A nanobody against UPF0102 protein D6695_05555

The starting design was a 112-residue nanobody that sat on the loops of a bacterial target, UPF0102 protein D6695_05555, using CDR2, CDR3 and part of its framework. Every structure here was computed, and each effect reflects how a prediction model rated the interface, with nothing measured.

Target sequence: MTLRCRLPLLPALKRSHIDLGRKGEHLAARYLSRRGYRLLGRNLHTAAGEADLLCEDPHTGAIVLVEVKTRRRSTAQRGVYDPEHAVHVHKARRLLRIARCLRKANNWQHRPFRIDVIAVDFVPNARKPIIRYHTNAVSASTPH

Starting nanobody: EVQLVESGGGLVQAGGSLRLSCVASGITSNLDSAAWYRQPPGNERDWVATIRGSNTYYADSVKGRFTVSRDNAKNTLYLQMNSLEPEDTATYYCWDFKNFIWGQGTLVTVSS

Predicted structure:
């Protein structure tokens, strides 16, 4: 089983401007690790698209595909809000296809599997981002 | 060879109770860490409850109504279901963390 599709190939100087999305993914992975989740892979490429994080949930035994939503708040954007637990229909369908690909490629068709969302908000003047975790955010029974 | 067999399902009125059992058999059977899942008609399997050692965990939808327990001497996992609601209608499966195997399921139907 291939847990990672790519390794970082980065000159340190070219990486002085860290992409906000990558920072959010690192924080989400750390958050899950502190909760006892076992990280299986990051930035996975499948025939159906790309997956942010793949892990195991120690409490349910499930393989978990985690979508990470990263946002930067500013004073000018006060009042603008996307509910982080809501996944647009198109994205939900894509995540379900990715999950099917991962299940098949790893012979996980009979293993518990779910799709979760982690929202990471970087807030001005806050020392830490706000992290919210939504389990079972996408399922086959969800309208899409 | 290694099997999990659920039993105790049936038809029950809303507000009623049922106790499900999952018996493990075979030389390598072990229910030290095990879970209950359920599959409502036309839906995916949803996690219900887990027992790992002395710790128990529950889905929010069943907290306070369901209790998972284990009898190690009998290799049996139990699910006590109280205050049943029509939304609890599903086929209930046990899951073994060690061997990654499912039972065949037992149907619970809760009528309103």
């Amino acid at each position: 089983m291939t847990l990672r599709c790519r390794l970082p190939l980065l000159p340190a100087l070219k990486r002085s401007h860290i992409d906000l999305g990558r920072k959010g993914e690192h924080l989400a992975a750390r958050y899950l690790s502190r909760r006892g989740y076992r990280l299986l892979g990051r930035n996975l490429h499948t025939a159906a698209g790309e997956a942010d994080l793949l892990c195991e949930d120690p409490h349910t035994g499930a393989i978990v595909l985690v979508e990470v939503k990263t946002r930067r708040r500013s004073t000018a954007q006060r009042g603008v809000y996307d509910p982080e637990h809501a996944v647009h229909v198109h994205k939900a369908r894509r995540l379900l296809r990715i999950a099917r690909c991962l299940r098949k490629a790893n012979n996980w068709q009979h293993r518990p599997f779910r799709i979760d969302v982690i929202a990471v908000d970087f807030v001005p003047n806050a020392r830490k981002p706000i992290i919210r975790y939504h389990t079972n955010a996408v399922s086959a029974s969800t309208p899409h | 060879e290694v099997q999990l067999v659920e039993s105790g399902g049936g038809l029950v009125q809303a507000g009623g109770s049922l106790r499900l059992s999952c018996v493990a058999s075979g030389i390598t059977s072990n229910l030290d860490s095990a879970a209950w899942y359920r599959q409502p008609p036309g839906n995916e399997r949803d996690w219900v409850a887990t027992i790992r050692g002395s710790n128990t965990y529950y889905a929010d939808s069943v907290k306070g109504r369901f209790t998972v327990s284990r009898d190690n001497a009998k290799n049996t996992l139990y699910l006590q279901m109280n205050s049943l609601e029509p939304e609890d209608t599903a086929t209930y499966y046990c899951w073994d963390f060690k061997n990654f195997i499912w039972g065949q399921g037992t149907l619970v139907t809760v009528s309103s």

Residues are numbered sequentially along each chain, without an antibody scheme. Around the target's P58–G61 loop, binder R52, T50 and Y37 hydrogen-bonded to the backbone of P58, H59 and T60, respectively. Binder T50 and Y57 lay against target H59, W47 against T60, and F97 across H59, T60 and G61. On a second target loop, binder Y37, W95 and W102 surrounded P112, F100 rested on R111, and W102 bonded to the H110 backbone. Binder N43 and E44 touched target S141 and A140. Each mutant was built from and compared with the reference, the best design so far, which was initially this one.

The first mutant combined W95→H and F97→S in CDR3, and predicted affinity was much lower. The original rings had covered target P112 and H59–G61, whereas the mutant could not be placed with confidence. Shrinking both probably removed too much nonpolar surface.

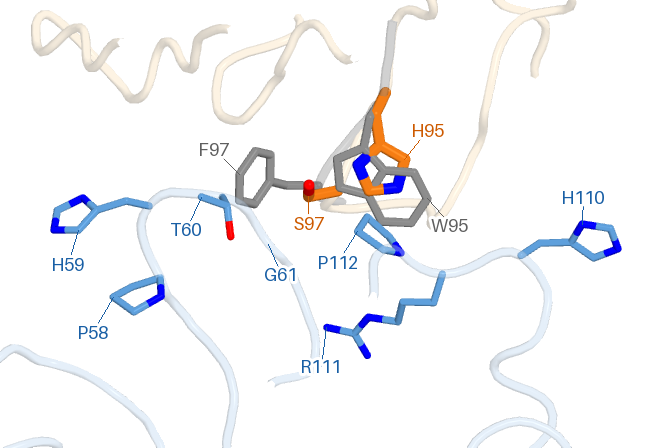
W95→H and F97→S overlaid on the reference pose near target P58–G61 and H110–P112, with old side chains gray, new ones orange and target residues blue. The close-ups each come from a single predicted structure, whose polar contacts are dashed; a bond that most other predictions lack is treated as absent in the text.

With T50→F and F100→L, the modelled interaction got far weaker. No reliable pose replaced the old contacts with target H59 and R111. Phenylalanine lacks threonine's hydroxyl and might crowd H59, though the leucine could also have contributed.

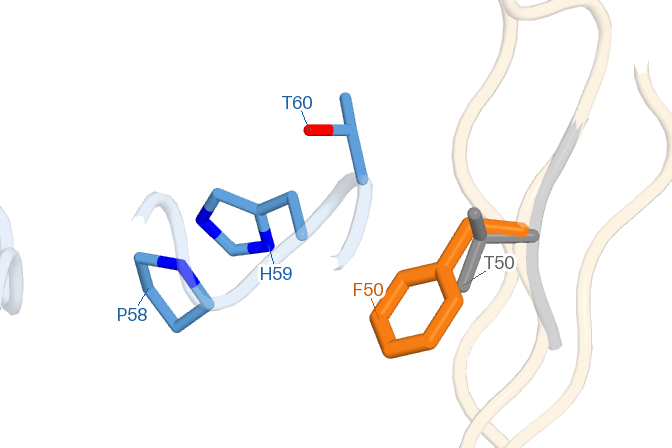
T50→F overlaid on the reference pose beside target P58, H59 and T60.

Pairing R52→I with F97→N decreased predicted affinity sharply and left the binding arrangement uncertain. An isoleucine side chain cannot hydrogen-bond to the target P58 backbone, and asparagine offers little of the flat surface that had covered H59–G61.

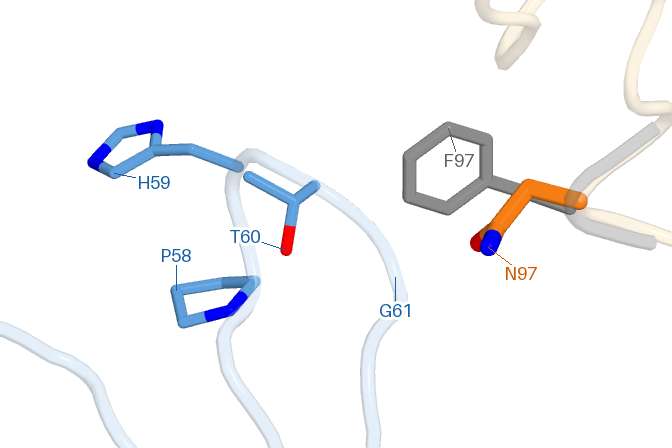
F97→N overlaid on the reference pose beside target P58–G61.

Y57→D and F100→Y together gave much lower predicted affinity, with no dependable pose. Aspartate replaced the ring against target H59 with a small charged group that is costly to bury. That looks more disruptive than adding a hydroxyl near target R111, but the effects were not separated.

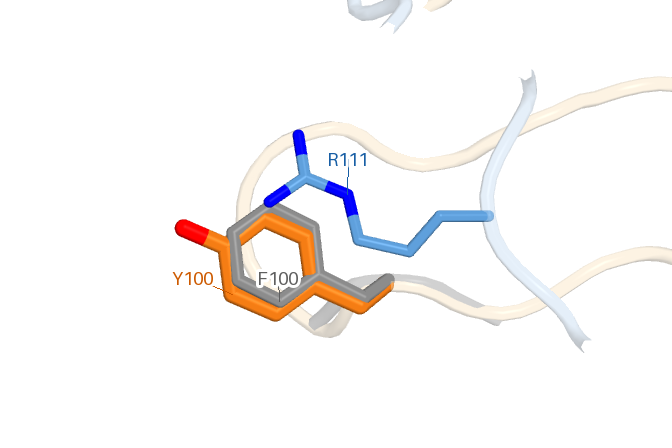
F100→Y beside target R111.

The next mutant carried R52→L and Y57→R, and its modelled interaction was far weaker. Its position on the target was unresolved. CDR2 had given up both a hydrogen-bond donor at target P58 and a ring at H59, and moving the positive charge along the binder evidently did not compensate.

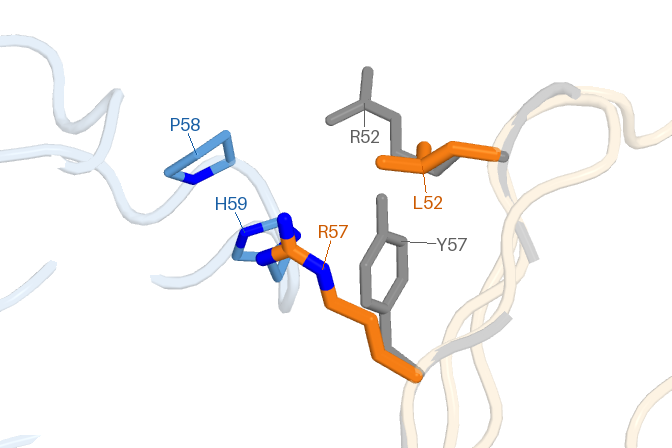
R52→L and Y57→R overlaid on the reference pose near target P58 and H59.

Predicted affinity decreased steeply with Y57→T and F97→N. Both rings had touched target H59, and two short polar side chains probably could not enclose it, although no trustworthy pose was available to confirm this.

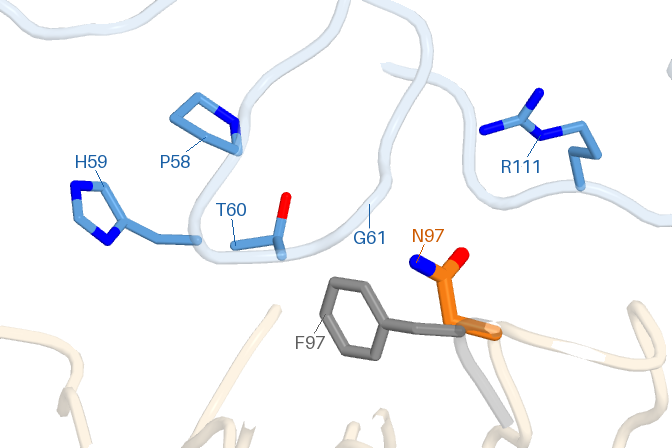
F97→N near target P58–G61 and R111.

For F97→S with F100→V, predicted affinity was much lower. CDR3 lost the aromatic surfaces facing target H59–G61 and R111, and the mutant had no convincing placement. Every mutant so far with a small polar residue at binder position 97 had fared badly, though always alongside another edit.

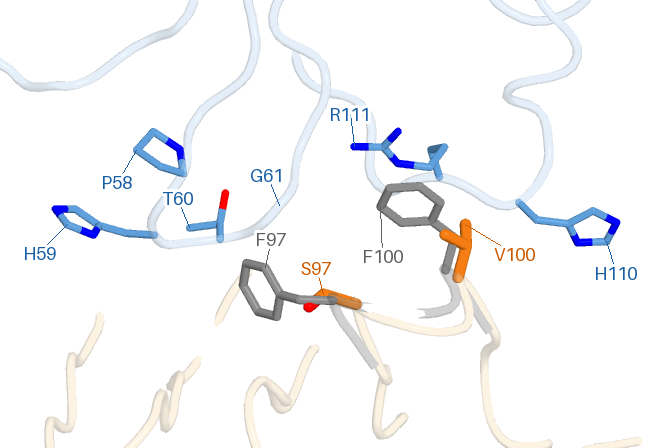
F97→S and F100→V near target P58–G61, H110 and R111.

D32→N and F100→P increased predicted affinity, and both were carried into a new reference. Binder position 32, in CDR1, had no consistent target contact before or after. Proline kept the contact with target R111, showing that it did not require an aromatic ring. Binder W95 gained a hydrogen bond to the target H110 backbone, while N43 left target S141. Proline may have stiffened CDR3 in a useful shape, but removing the charge at position 32 could have helped indirectly.

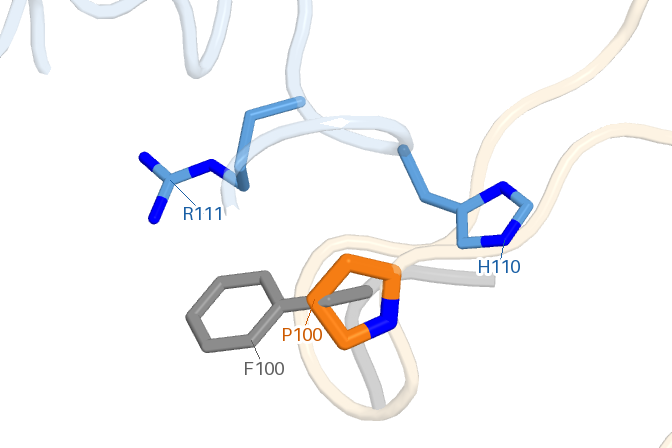
F100→P beside target H110 and R111.

With R52→K and Y57→K, the modelled interaction got weaker. K52 still bonded to the target P58 backbone, K57 still lay against target H59, and binder N43 regained target S141, so the contacts do not explain the decline. Flexible lysines may make the same contacts less well than the flat groups of arginine and tyrosine.

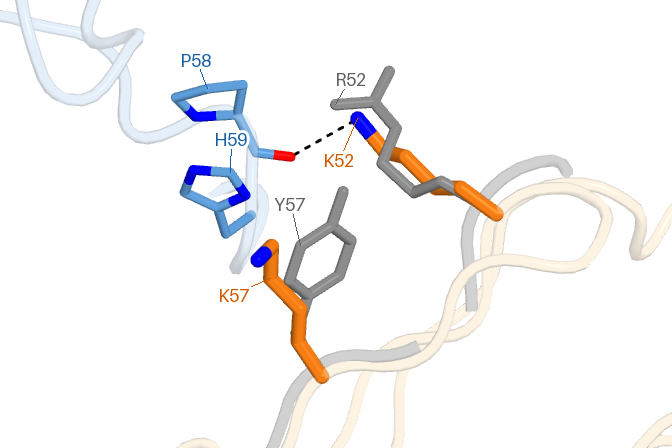
R52→K and Y57→K beside target P58 and H59.

R52→Y combined with F97→I made predicted affinity far lower, and the pose became unreliable. In this reference, R52 bonded to target P58 and F97 covered T60 and G61. Tyrosine has a different reach from arginine, and branched isoleucine may sit poorly against a glycine, where the exposed backbone tends to suit a flat ring.

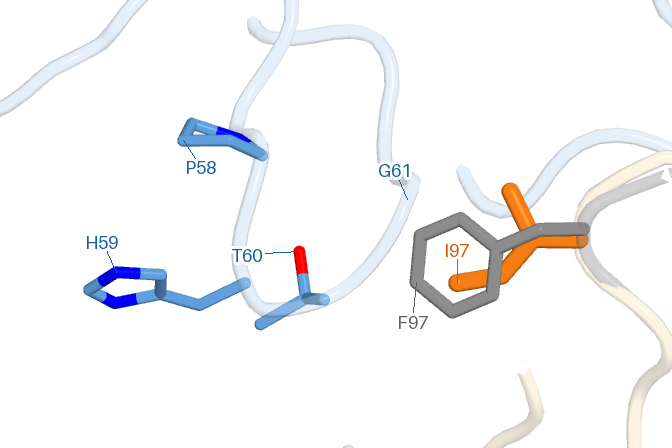
F97→I overlaid on the reference pose beside target P58–G61.

The edits T50→S and F97→L brought a large decrease in predicted affinity. Serine kept the bond to the target H59 backbone but no longer nestled against that residue, and leucine touched target G61 without reaching T60. Binder W95 also lost target G61 and its bond to H110, and binder E44 lost target A140. Even these conservative edits appear to have loosened the fit across both loops.

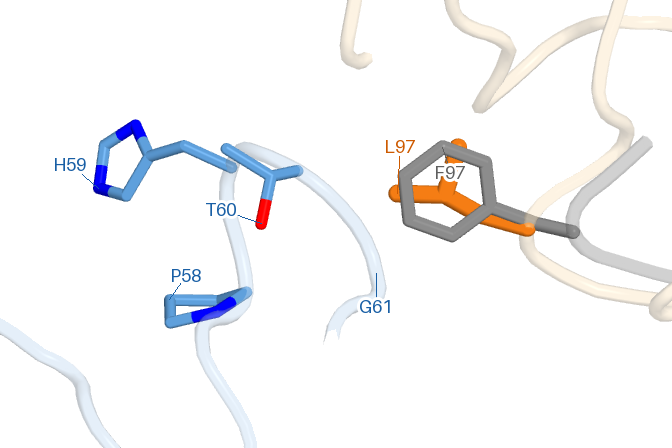
F97→L beside target P58–G61.

Under R52→S and P100→R, the modelled interaction became much weaker, with no clear docking position. Serine was probably too short to bond to target P58. The new arginine also put a positive charge where proline had touched the positively charged target R111, which may have caused repulsion.

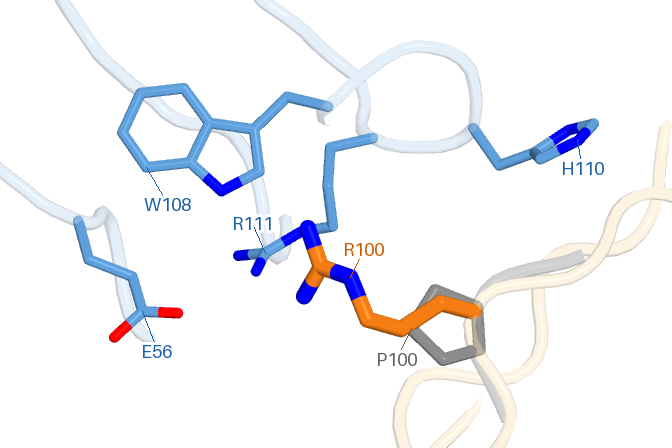
P100→R overlaid on the reference pose near target E56, W108, H110 and R111.

Predicted affinity was far lower for T50→D with Y57→L. Both edits changed residues touching target H59, and the resulting pose was doubtful. Aspartate normally cannot donate a hydrogen bond as threonine does, and leucine lacks tyrosine's broad face.

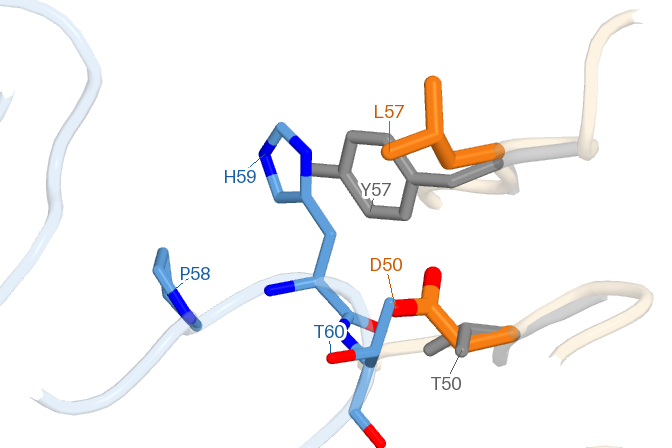
T50→D and Y57→L overlaid on the reference pose near target P58, H59 and T60.

Combining R52→S and F97→L greatly weakened the modelled interaction and produced no credible pose. Each edit had already appeared in a poor mutant. Together they probably reduced the hold on both ends of the target loop, at P58 and at T60–G61.

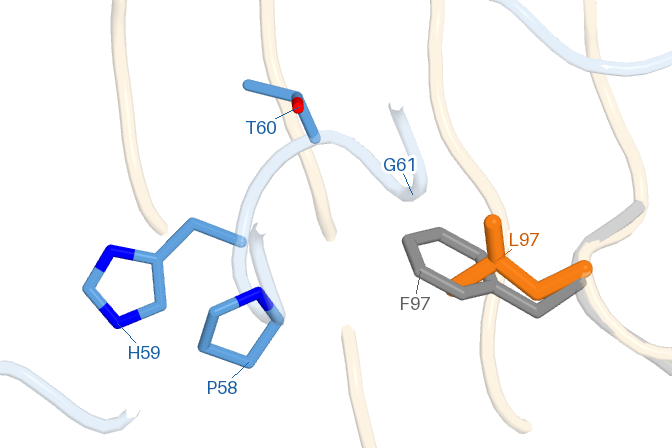
F97→L overlaid on the reference pose beside target P58–G61.

W95→Y and F97→Y decreased predicted affinity heavily, leaving the placement uncertain. In the reference, W95 bridged the two target loops, touching G61, R111 and P112 and bonding to H110, while F97 covered T60 and G61. Aromatic character alone was therefore insufficient. The smaller ring at 95, the added hydroxyl at 97, or both may have spoiled the fit.

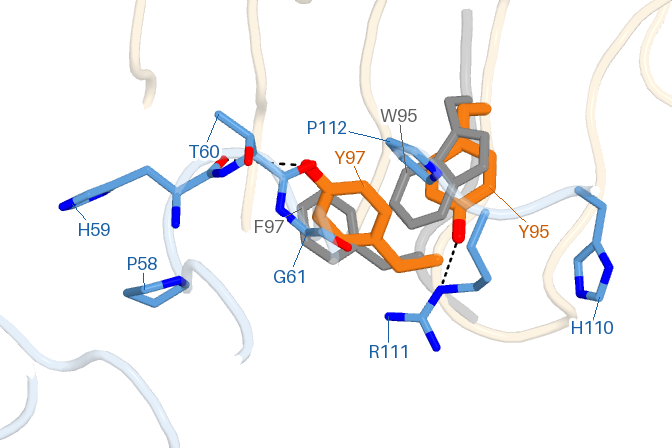
W95→Y and F97→Y near target P58–G61 and H110–P112.

With F97→R and P100→G, predicted affinity was much lower. R97 formed a salt bridge with target E56, bonded to the P58 backbone and kept G61, but it lost T60 and brought its charge close to target R111. G100 gave up target R111 and only grazed H110. Repulsion, lost packing and a more flexible CDR3 may have outweighed the new polar contacts.

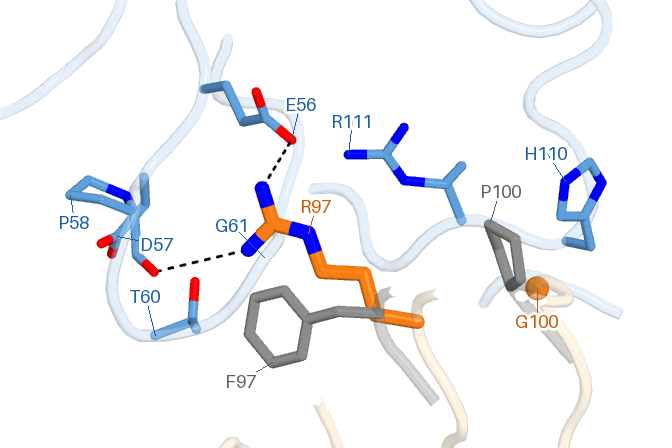
F97→R and P100→G near target E56, D57, P58, T60, G61, H110 and R111.

The modelled interaction also got far weaker with T50→Q and P100→S, and no firm pose emerged. Glutamine may be too long for threonine's close fit at target H59, while serine offers little surface to target R111 and lacks proline's rigidity.

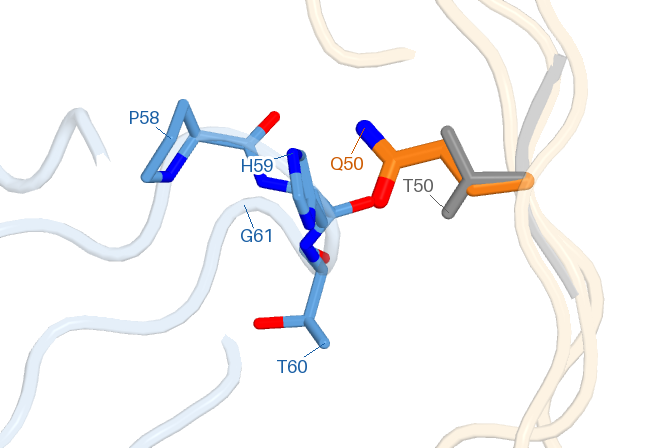
T50→Q overlaid on the reference pose beside target P58–G61.

F97→W with P100→N gave higher predicted affinity, and this mutant became the reference. Where phenylalanine had covered target T60 and G61, tryptophan extended over E56, P58 and H59 as well and hydrogen-bonded to E56. N100 stayed against target R111. Binder W47 gained target H59, while W95 lost its bond to target H110 and E44 left target A140. Tryptophan plausibly suited the site because it pairs a broad face with an uncharged hydrogen-bond donor, though its effect was not isolated from the asparagine's.

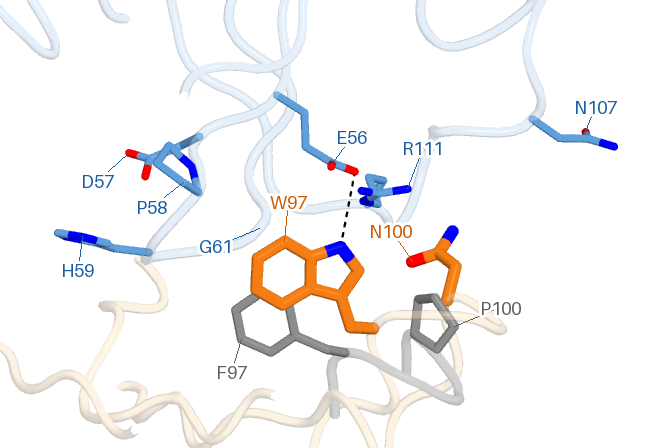
F97→W and P100→N near target E56, D57, P58, H59, G61, N107 and R111.

That mutant was the best design overall, carrying D32→N, F97→W and F100→N relative to the start. Its predicted affinity was far higher than the starting design's, and its interface was modelled with confidence.

Final nanobody: EVQLVESGGGLVQAGGSLRLSCVASGITSNLNSAAWYRQPPGNERDWVATIRGSNTYYADSVKGRFTVSRDNAKNTLYLQMNSLEPEDTATYYCWDWKNNIWGQGTLVTVSS

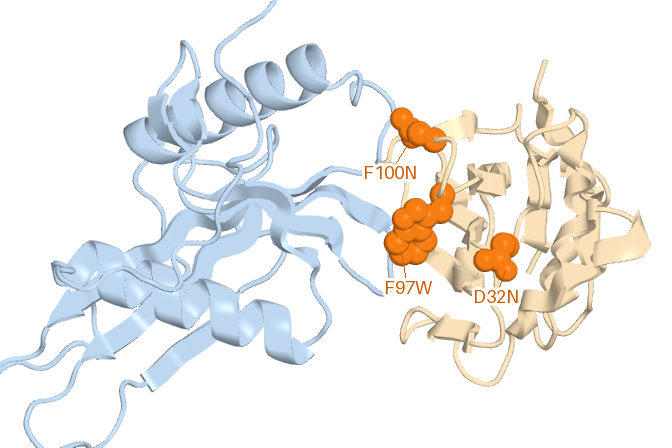
The whole final complex, with the target pale blue, the binder pale orange and side chains that differ from the start as orange spheres.

The predictions favor a binder that covers the target's P58–G61 and H110–P112 loops with large rings and hydrogen-bonds to their backbone. At binder position 97 they favor tryptophan, which also reaches target E56, with phenylalanine workable. W95 bridges the loops, and framework Y37, W47 and W102, which were never varied, complete the packing. In CDR2 they favor compact T50 and aromatic Y57 against target H59, with the long donor R52 reaching P58. Binder position 100 accepted phenylalanine, proline or asparagine, all uncharged and all touching target R111, whereas the contacts with target A140 and S141 appeared dispensable.

Because every edit came paired with another, advice on single positions remains an inference. With that limit, the predictions argue against small, aliphatic or charged side chains at binder position 97, smaller rings at 95, replacing T50, R52 or Y57, and placing a positive charge beside target R111.